# An antibody Fv against a biotin/lipoyl attachment domain

Our target is a biotin/lipoyl attachment domain-containing protein from an unclassified Desulfotomaculum.

Target sequence: MGKPVNAPMAGKILEIFVKVGDRVKKNDAIVMMETMKMNVRMFAPEDGIVKTVNVSPMENVKVNTTLITLG

Starting Fv, numbered sequentially along each chain: VH: EVKLVESGGGLVKPGGSLKLSCTASGITIRNSEMSWVRQIPEKRLEWVASIISPRYIQYPDSVKGRFTISRDNVRNILYLQMSSLRSEDTALYYCARSYALDYWGQGTLVTVSS VL: DIVMTQAAFSNPVTLGTSASISCRSTKSVLNILGIQSLYWYLQKPGQSPQLLIYQGSIRASGVPDRFSSSGSGTDFTLRISRVEAEDVGVYYCAQDVEPPLTFGGGTKLEIK

Backbone model:
Amino acid sequence: MGKPVNAPMAGKILEIFVKVGDRVKKNDAIVMMETMKMNVRMFAPEDGIVKTVNVSPMENVKVNTTLITLG
Amino acid sequence: EVKLVESGGGLVKPGGSLKLSCTASGITIRNSEMSWVRQIPEKRLEWVASIISPRYIQYPDSVKGRFTISRDNVRNILYLQMSSLRSEDTALYYCARSYALDYWGQGTLVTVSS
Amino acid sequence: DIVMTQAAFSNPVTLGTSASISCRSTKSVLNILGIQSLYWYLQKPGQSPQLLIYQGSIRASGVPDRFSSSGSGTDFTLRISRVEAEDVGVYYCAQDVEPPLTFGGGTKLEIK
């Protein structure tokens, strides 16, 4: 399966910048989260292809919730 | 390989307008945070715009209301529309990729002079 | 705005020795994720800036390990061991903990 990219903190998903099948490079933005009333970008940790998108806009997530998987 | 090439710079009078382009290859700009950064030769670098998506666009106060960042995801081109130009906007304008600015173009020179 | 301050010139160094370049910020660059949002760039003569260090201490791809950054909060140092002639240029620090993104004024590396 793909390598997970997980939420480092609890928060709310504001926007998802990638779709299944997208080729991303390391440090591309994948998700915007709101945490502690601040917007925080989440980034691809490595190059890859988005295999799954595991969250939805406006979803509340916990620490270590998988945001996407990369293959 | 990632390659960013800026164009559209030139000489313009104060109050004028200019549209810069940055043609990207080796990346898909839809998936990247893209930025414009300017530099007066051998002086301070100044960030002037960033785009992640149509909902997440940022400008510093120095250019807010006068500059507009946009992109054409089909042609893979980043734009900077500059208006109400002032002499202090004279600079070499770079496009750069990601929050870390890990790839830079070679820049395009904008000169605002009477 | 967070002001980033650098001296305009490094202490001159002999090729093969170490150099240090300081950067200070007017406010801590530590973000809510615990990451130092500090970056170092090198601009070689006639070239565009290139990323050396991001997130306070992580070397960018292809950057030799003789470049390192240390510090936290408001005070950071880039160290270059075994300085080579190709290291000549202007070194900039920058922060991205809060908008606007701001750069230091640059420090020119001088070789004796």

Every structure and binding effect here is a computed estimate that experiments would still have to confirm.

## CDR-H2 and the other loops around the target's strands

Round 1 gives us a binder with heavy-chain Y56K, a far weaker predicted hit than the baseline, our best design so far. Tyr56 lies against the target's Glu15, Phe17 and Met32; with lysine, the complex has no reliable model. The nearby glutamate might seem to invite a positive charge, but this patch probably prefers a broad, nonpolar ring.

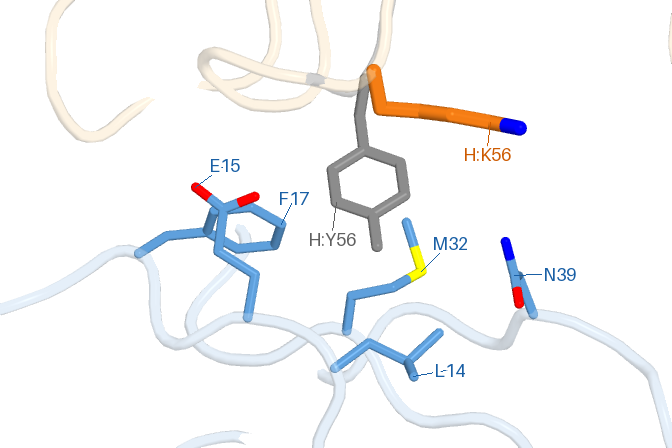
Heavy-chain Y56K, overlaid on the earlier pose near target Glu15, Phe17 and Met32, with the old side chain gray, the new one orange and target residues blue. The close-ups each come from a single predicted structure, whose polar contacts are dashed; the text follows the consensus of the predictions, so the two can differ.

In round 2 the replacements are heavy-chain R55Y and light-chain L33A, and predicted affinity falls sharply. In the baseline, Arg55 rests against the target's Glu15, and Leu33 covers its Met9 and Val40. The variant cannot be placed with confidence. We remove both a charge and a hydrophobic contact, and this round cannot separate their costs.

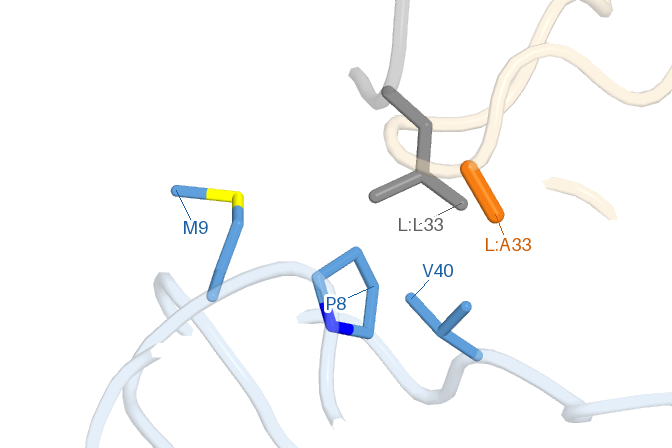
Light-chain L33A, with target Pro8, Met9 and Val40.

Following heavy-chain S32N/Y56R in round 3, the binder is predicted to bind much more weakly. Ser32 hydrogen-bonds to the target's Asp28 in the baseline, but again we get no dependable pose to compare. Trading the ring at 56 for a flexible cation echoes round 1, although the larger asparagine at 32 may contribute.

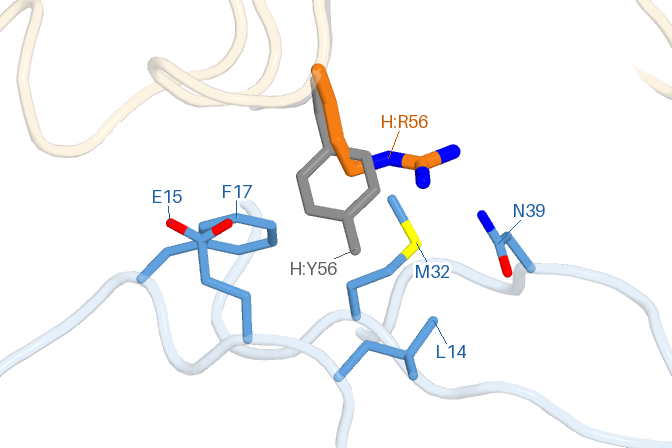
Heavy-chain Y56R, overlaid on the earlier pose near target Glu15, Phe17 and Met32.

Round 4, with heavy-chain S53H, yields a weaker predicted hit. Like serine, histidine hydrogen-bonds to the target's Glu15 and sits against its Phe17, so the contacts don't explain the drop. Perhaps the site suits only a very small side chain.

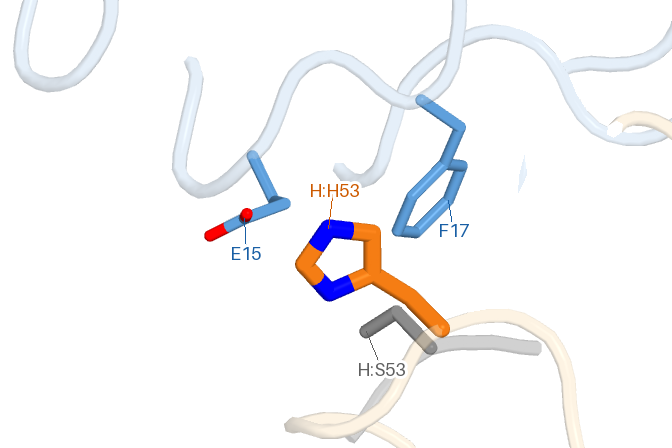
Heavy-chain S53H, with target Glu15 and Phe17.

Round 5 brings heavy-chain R30G/S53E, and modelled affinity drops steeply. No trustworthy pose emerges. Glycine cannot keep Arg30's salt bridge to the target's Asp22, though it also removes a like charge near its Lys19. Glutamate at 53 would put an acid beside the target's Glu15. Either replacement could be responsible.

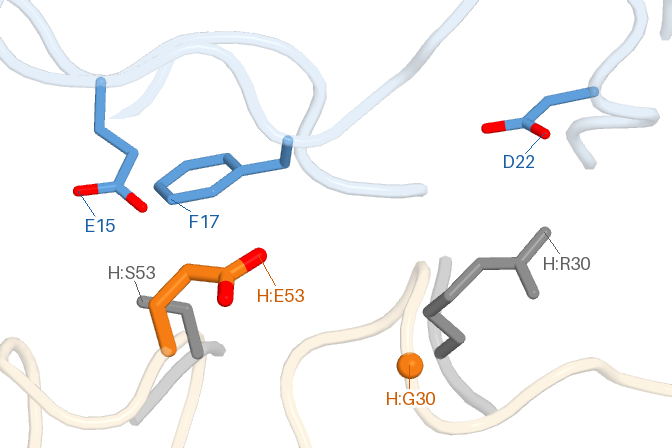
Heavy-chain R30G/S53E, with target Glu15, Phe17 and Asp22.

## Heavy-chain contacts from the target's Lys26 loop to its Glu15 strand

After heavy-chain S32A/D102E in round 6, the binder is expected to bind more strongly, and this pair becomes the baseline. Alanine gives up the hydrogen bond to the target's Asp28, while Glu102, like the aspartate before it, only grazes the target's Lys26 and Asn27. Heavy-chain Val2 also leaves the target's Lys25, and Arg97 loses its bond to the Lys26 backbone. These contacts don't account for the gain, but they show that some hydrogen bonds are dispensable.

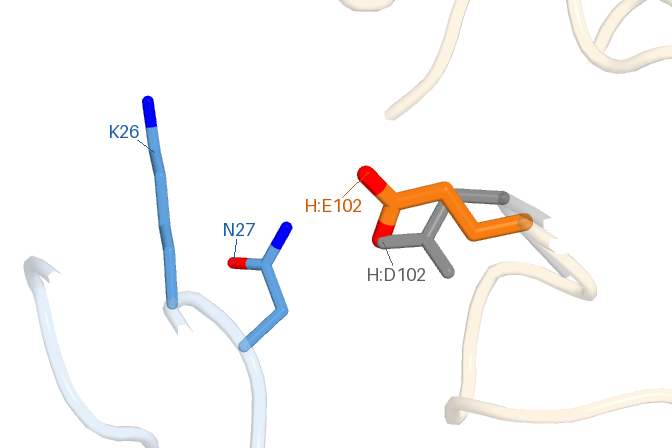
Heavy-chain D102E, with target Lys26 and Asn27.

In round 7, the binder with heavy-chain S53K/E102N is a much weaker predicted hit. Lys53 stays against the target's Phe17 but bonds to that residue's backbone instead of to Glu15, and Asn102 has no lasting contact. New packing elsewhere, heavy-chain Ile52 on target Ala29 and light-chain Ile32 on target Thr35, does not compensate. Extra bulk at 53 and the lost charge at 102 are both plausible causes.

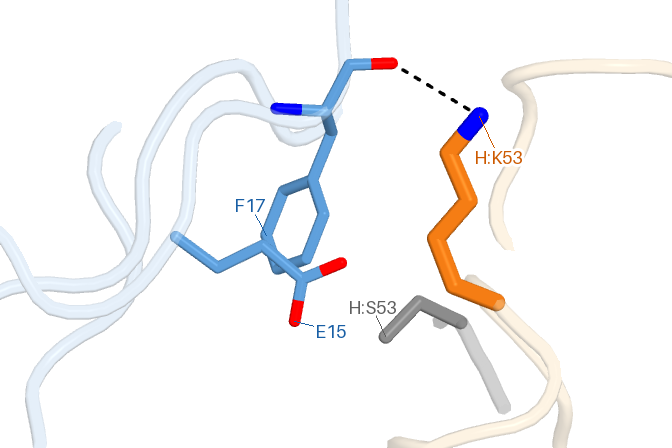
Heavy-chain S53K, with target Glu15 and Phe17.

Round 8 modifies the binder through heavy-chain Y56F/S98G, and predicted affinity rises, so we carry both forward. Phe56 keeps tyrosine's contacts with the target's Glu15, Phe17 and Met32 and adds Leu14. Ser98 only brushes the target's Asn27, and glycine makes no persistent contact. A ring without the hydroxyl may settle better on this largely hydrophobic patch, but glycine could also help by letting CDR-H3 adjust.

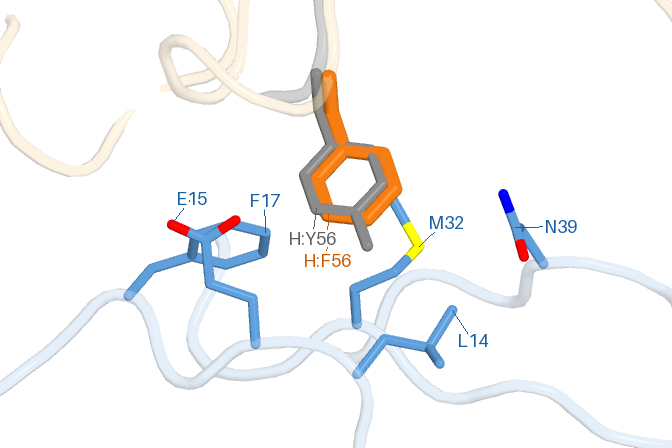
Heavy-chain Y56F, with target Leu14, Glu15, Phe17 and Met32.

With heavy-chain R55K and light-chain D96Y in round 9, modelled binding is far weaker. Arg55, which now hydrogen-bonds to the target's Leu14 backbone, becomes a lysine that scarcely reaches Glu15. Tyrosine at light-chain 96 abandons the salt bridge with the target's Arg41. Heavy-chain Asn31 gains a bond to target Asp22, but that is not enough. Leaving Arg41 less well paired is a likely cost, though we cannot isolate it.

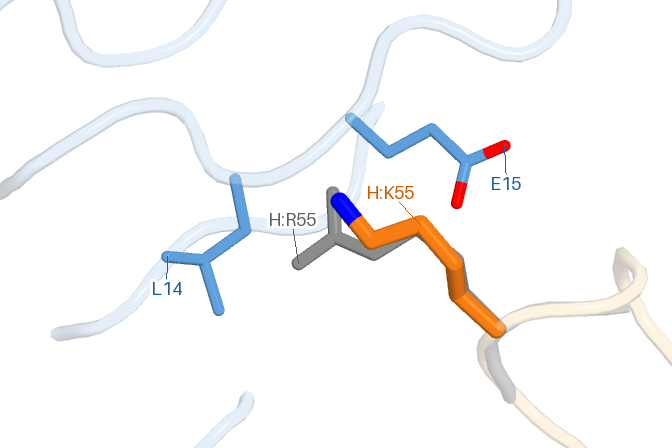
Heavy-chain R55K, with target Leu14 and Glu15.

Round 10 offers heavy-chain S53T alone, a far weaker predicted hit. Threonine keeps serine's contacts with the target's Glu15 and Phe17, so look at the neighbours. Heavy-chain Asn31 loses its bond to the target's Phe17 backbone, and Arg55 and Phe56 both lose their hold on its Leu14. One added methyl group seems enough to disturb the fit, consistent with the other, larger residues tried here.

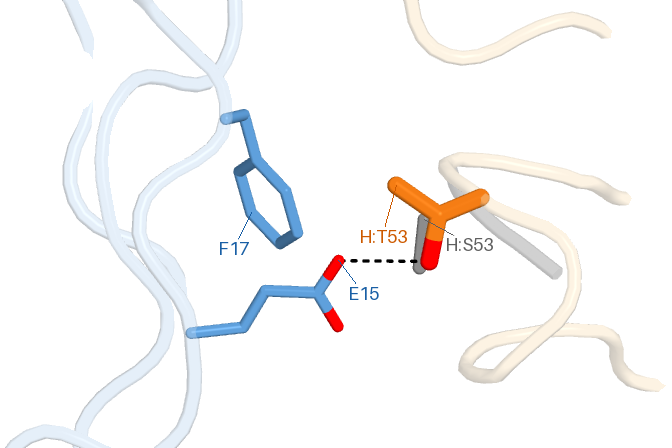
Heavy-chain S53T, with target Glu15 and Phe17.

In round 11 we have heavy-chain R30S/E102Q, and expected affinity falls. Serine forfeits the salt bridge with the target's Asp22. Glu102, which hydrogen-bonds to the target's Asn27 in the current baseline, becomes a glutamine that only skims Lys26 and Asn27. Heavy-chain Asn31 again loses its bond to the target's Phe17 backbone. Both charges may be useful, but neither is tested alone.

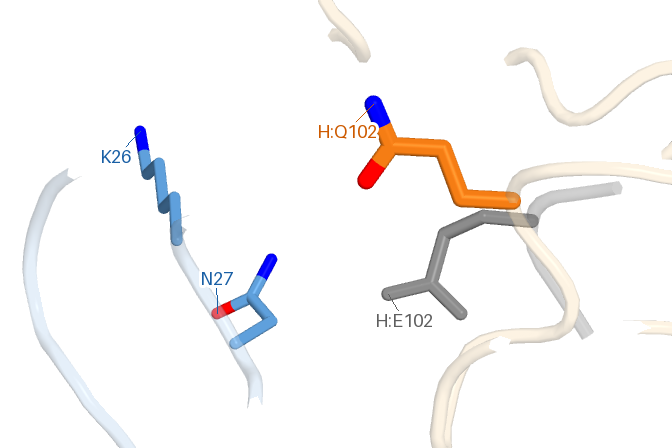
Heavy-chain E102Q, with target Lys26 and Asn27.

## The light chain and the aromatic patch

Following light-chain L33A by itself in round 12, the binder is predicted to bind much more weakly. Leucine covers the target's Pro8, Met9 and Val40, whereas alanine hardly reaches Met9. A new contact between heavy-chain Asn31 and target Val18 does not make up for it. This hydrophobic spot apparently needs a sizeable side chain, which could also explain round 2.

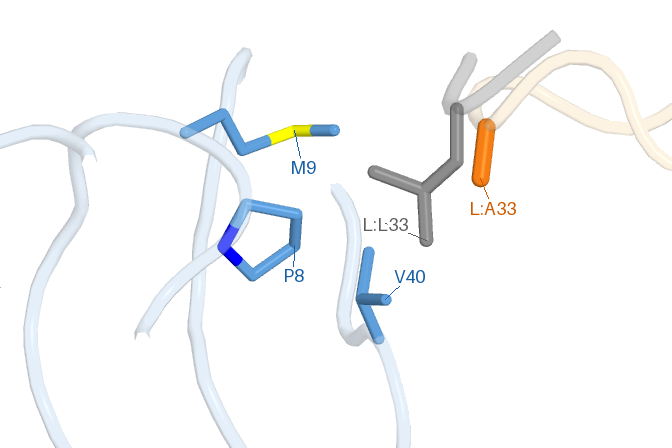
Light-chain L33A, with target Pro8, Met9 and Val40.

Round 13, with heavy-chain E33W/F56L, gives a far weaker predicted hit. The binder's position on the target becomes uncertain. Tryptophan cannot reproduce Glu33's salt bridge to the target's Arg41, and leucine lacks the flat ring that spans its Leu14, Glu15, Phe17 and Met32. Either loss might suffice.

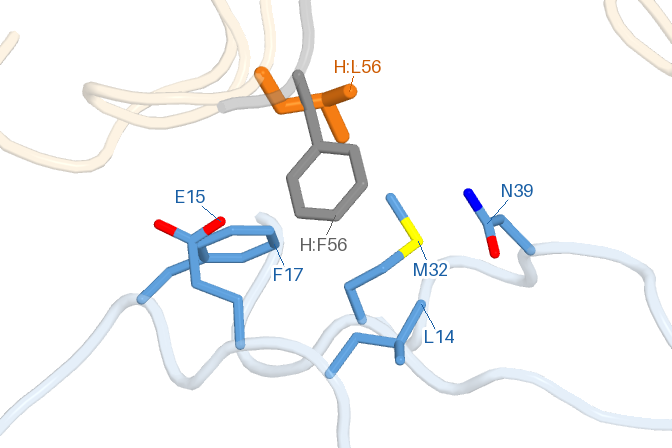
Heavy-chain F56L, with target Leu14, Glu15, Phe17 and Met32.

Round 14 changes the framework through light-chain Y54I, and computed affinity declines. Tyr54 hydrogen-bonds to the target's Lys26 in the starting design, but by now only lightly touches Lys26 and Asn27. Isoleucine makes no steady contact at all. So small a change explains little; the tyrosine may also support nearby binder loops.

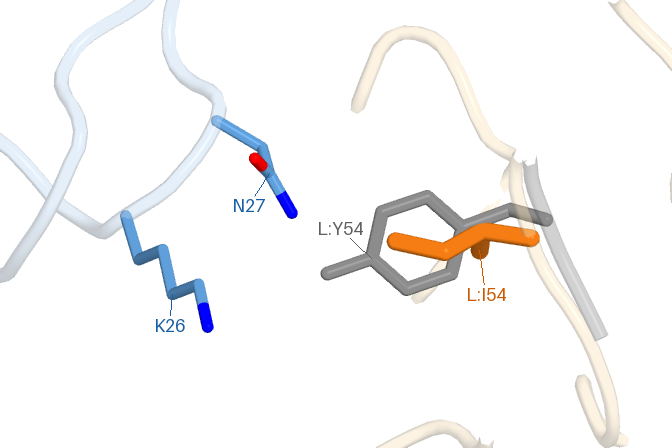
Light-chain Y54I, with target Lys26 and Asn27.

## Individual positions in the heavy-chain loops

Following heavy-chain N31H in round 15, the binder is predicted to bind more strongly, and we have a new baseline. Histidine keeps what asparagine does: a hydrogen bond to the target's Phe17 backbone, packing against Val24 and Asp28, and a backbone-to-backbone bond with Ala29. It adds packing against the target's Val18 and Asp22, and a hydrogen bond to Asp22. The imidazole ring probably suits this mixed site because it offers both a flat surface and polar nitrogens.

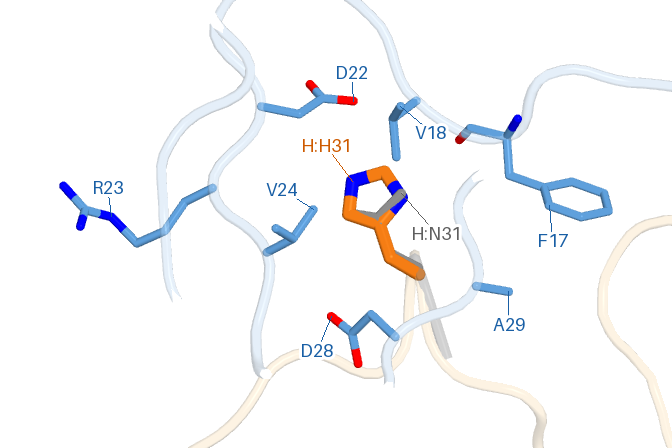
Heavy-chain N31H, with target Phe17, Val18, Asp22, Val24, Asp28 and Ala29.

In round 16, the binder with heavy-chain Y99F is a comparable predicted hit, and the baseline keeps tyrosine. Both rings lie against the target's Asn27 and Phe43, and light-chain Tyr54 picks up a hydrogen bond to Asn27. The hydroxyl at 99 appears to matter little.

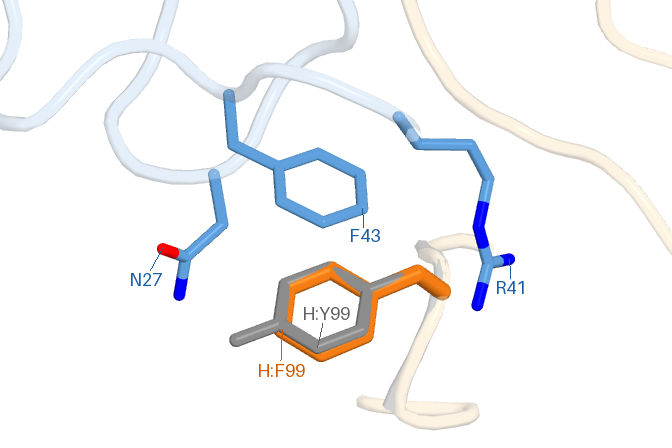
Heavy-chain Y99F, with target Asn27 and Phe43.

With heavy-chain R55H in round 17, predicted affinity holds about steady, so arginine stays. Histidine exchanges the hydrogen bond to the target's Leu14 backbone for one to Glu15. The position seems to accept either polar contact, whereas the lysine of round 9 makes neither.

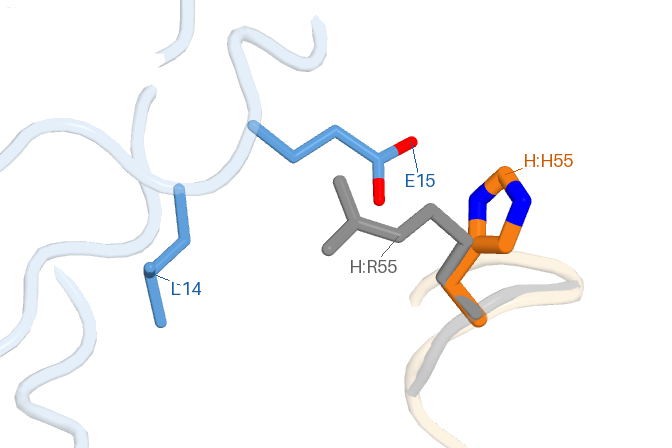
Heavy-chain R55H, with target Leu14 and Glu15.

## What this target wants

The best design is the one from round 15, carrying heavy-chain N31H/S32A/Y56F/S98G/D102E. It has a confidently modelled interface and is predicted to bind far better than the starting Fv.

Its sequence: VH: EVKLVESGGGLVKPGGSLKLSCTASGITIRHAEMSWVRQIPEKRLEWVASIISPRFIQYPDSVKGRFTISRDNVRNILYLQMSSLRSEDTALYYCARGYALEYWGQGTLVTVSS VL: DIVMTQAAFSNPVTLGTSASISCRSTKSVLNILGIQSLYWYLQKPGQSPQLLIYQGSIRASGVPDRFSSSGSGTDFTLRISRVEAEDVGVYYCAQDVEPPLTFGGGTKLEIK

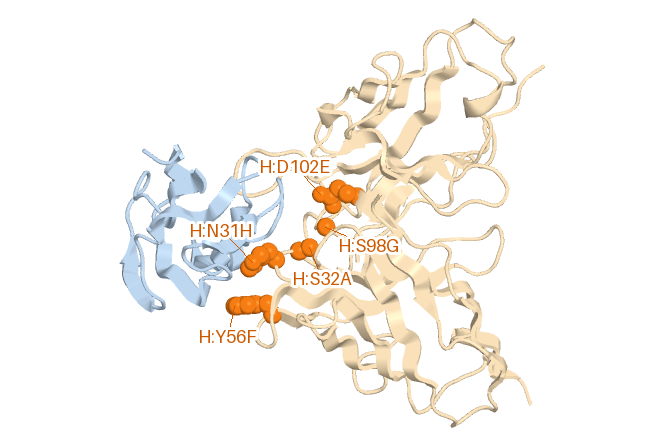
The whole final complex, with the target pale blue, the binder pale orange and side chains that differ from the start as orange spheres.

The predictions favor histidine at heavy-chain 31, where it both packs and hydrogen-bonds around the target's Phe17, Val18 and Asp22. Beside the target's Glu15 and Phe17, they favor a small serine at heavy-chain 53 and an aromatic ring at 56, with phenylalanine in the best design. Light-chain 33 calls for a substantial hydrophobic residue such as leucine over the target's Pro8, Met9 and Val40.

The best model also pairs the target's Arg41 with heavy-chain Glu33 and light-chain Asp96, and its Asp28 with heavy-chain Arg97. Keeping those salt bridges looks prudent, as does keeping heavy-chain Arg30 and Glu102, though none is tested alone. There is more freedom at heavy-chain 55, which takes arginine or histidine, and at 99, which takes tyrosine or phenylalanine.

Finally, the predictions argue against anything bulkier than serine at heavy-chain 53, a positive charge at 56, shrinking light-chain Leu33, or exchanging light-chain Tyr54 for isoleucine.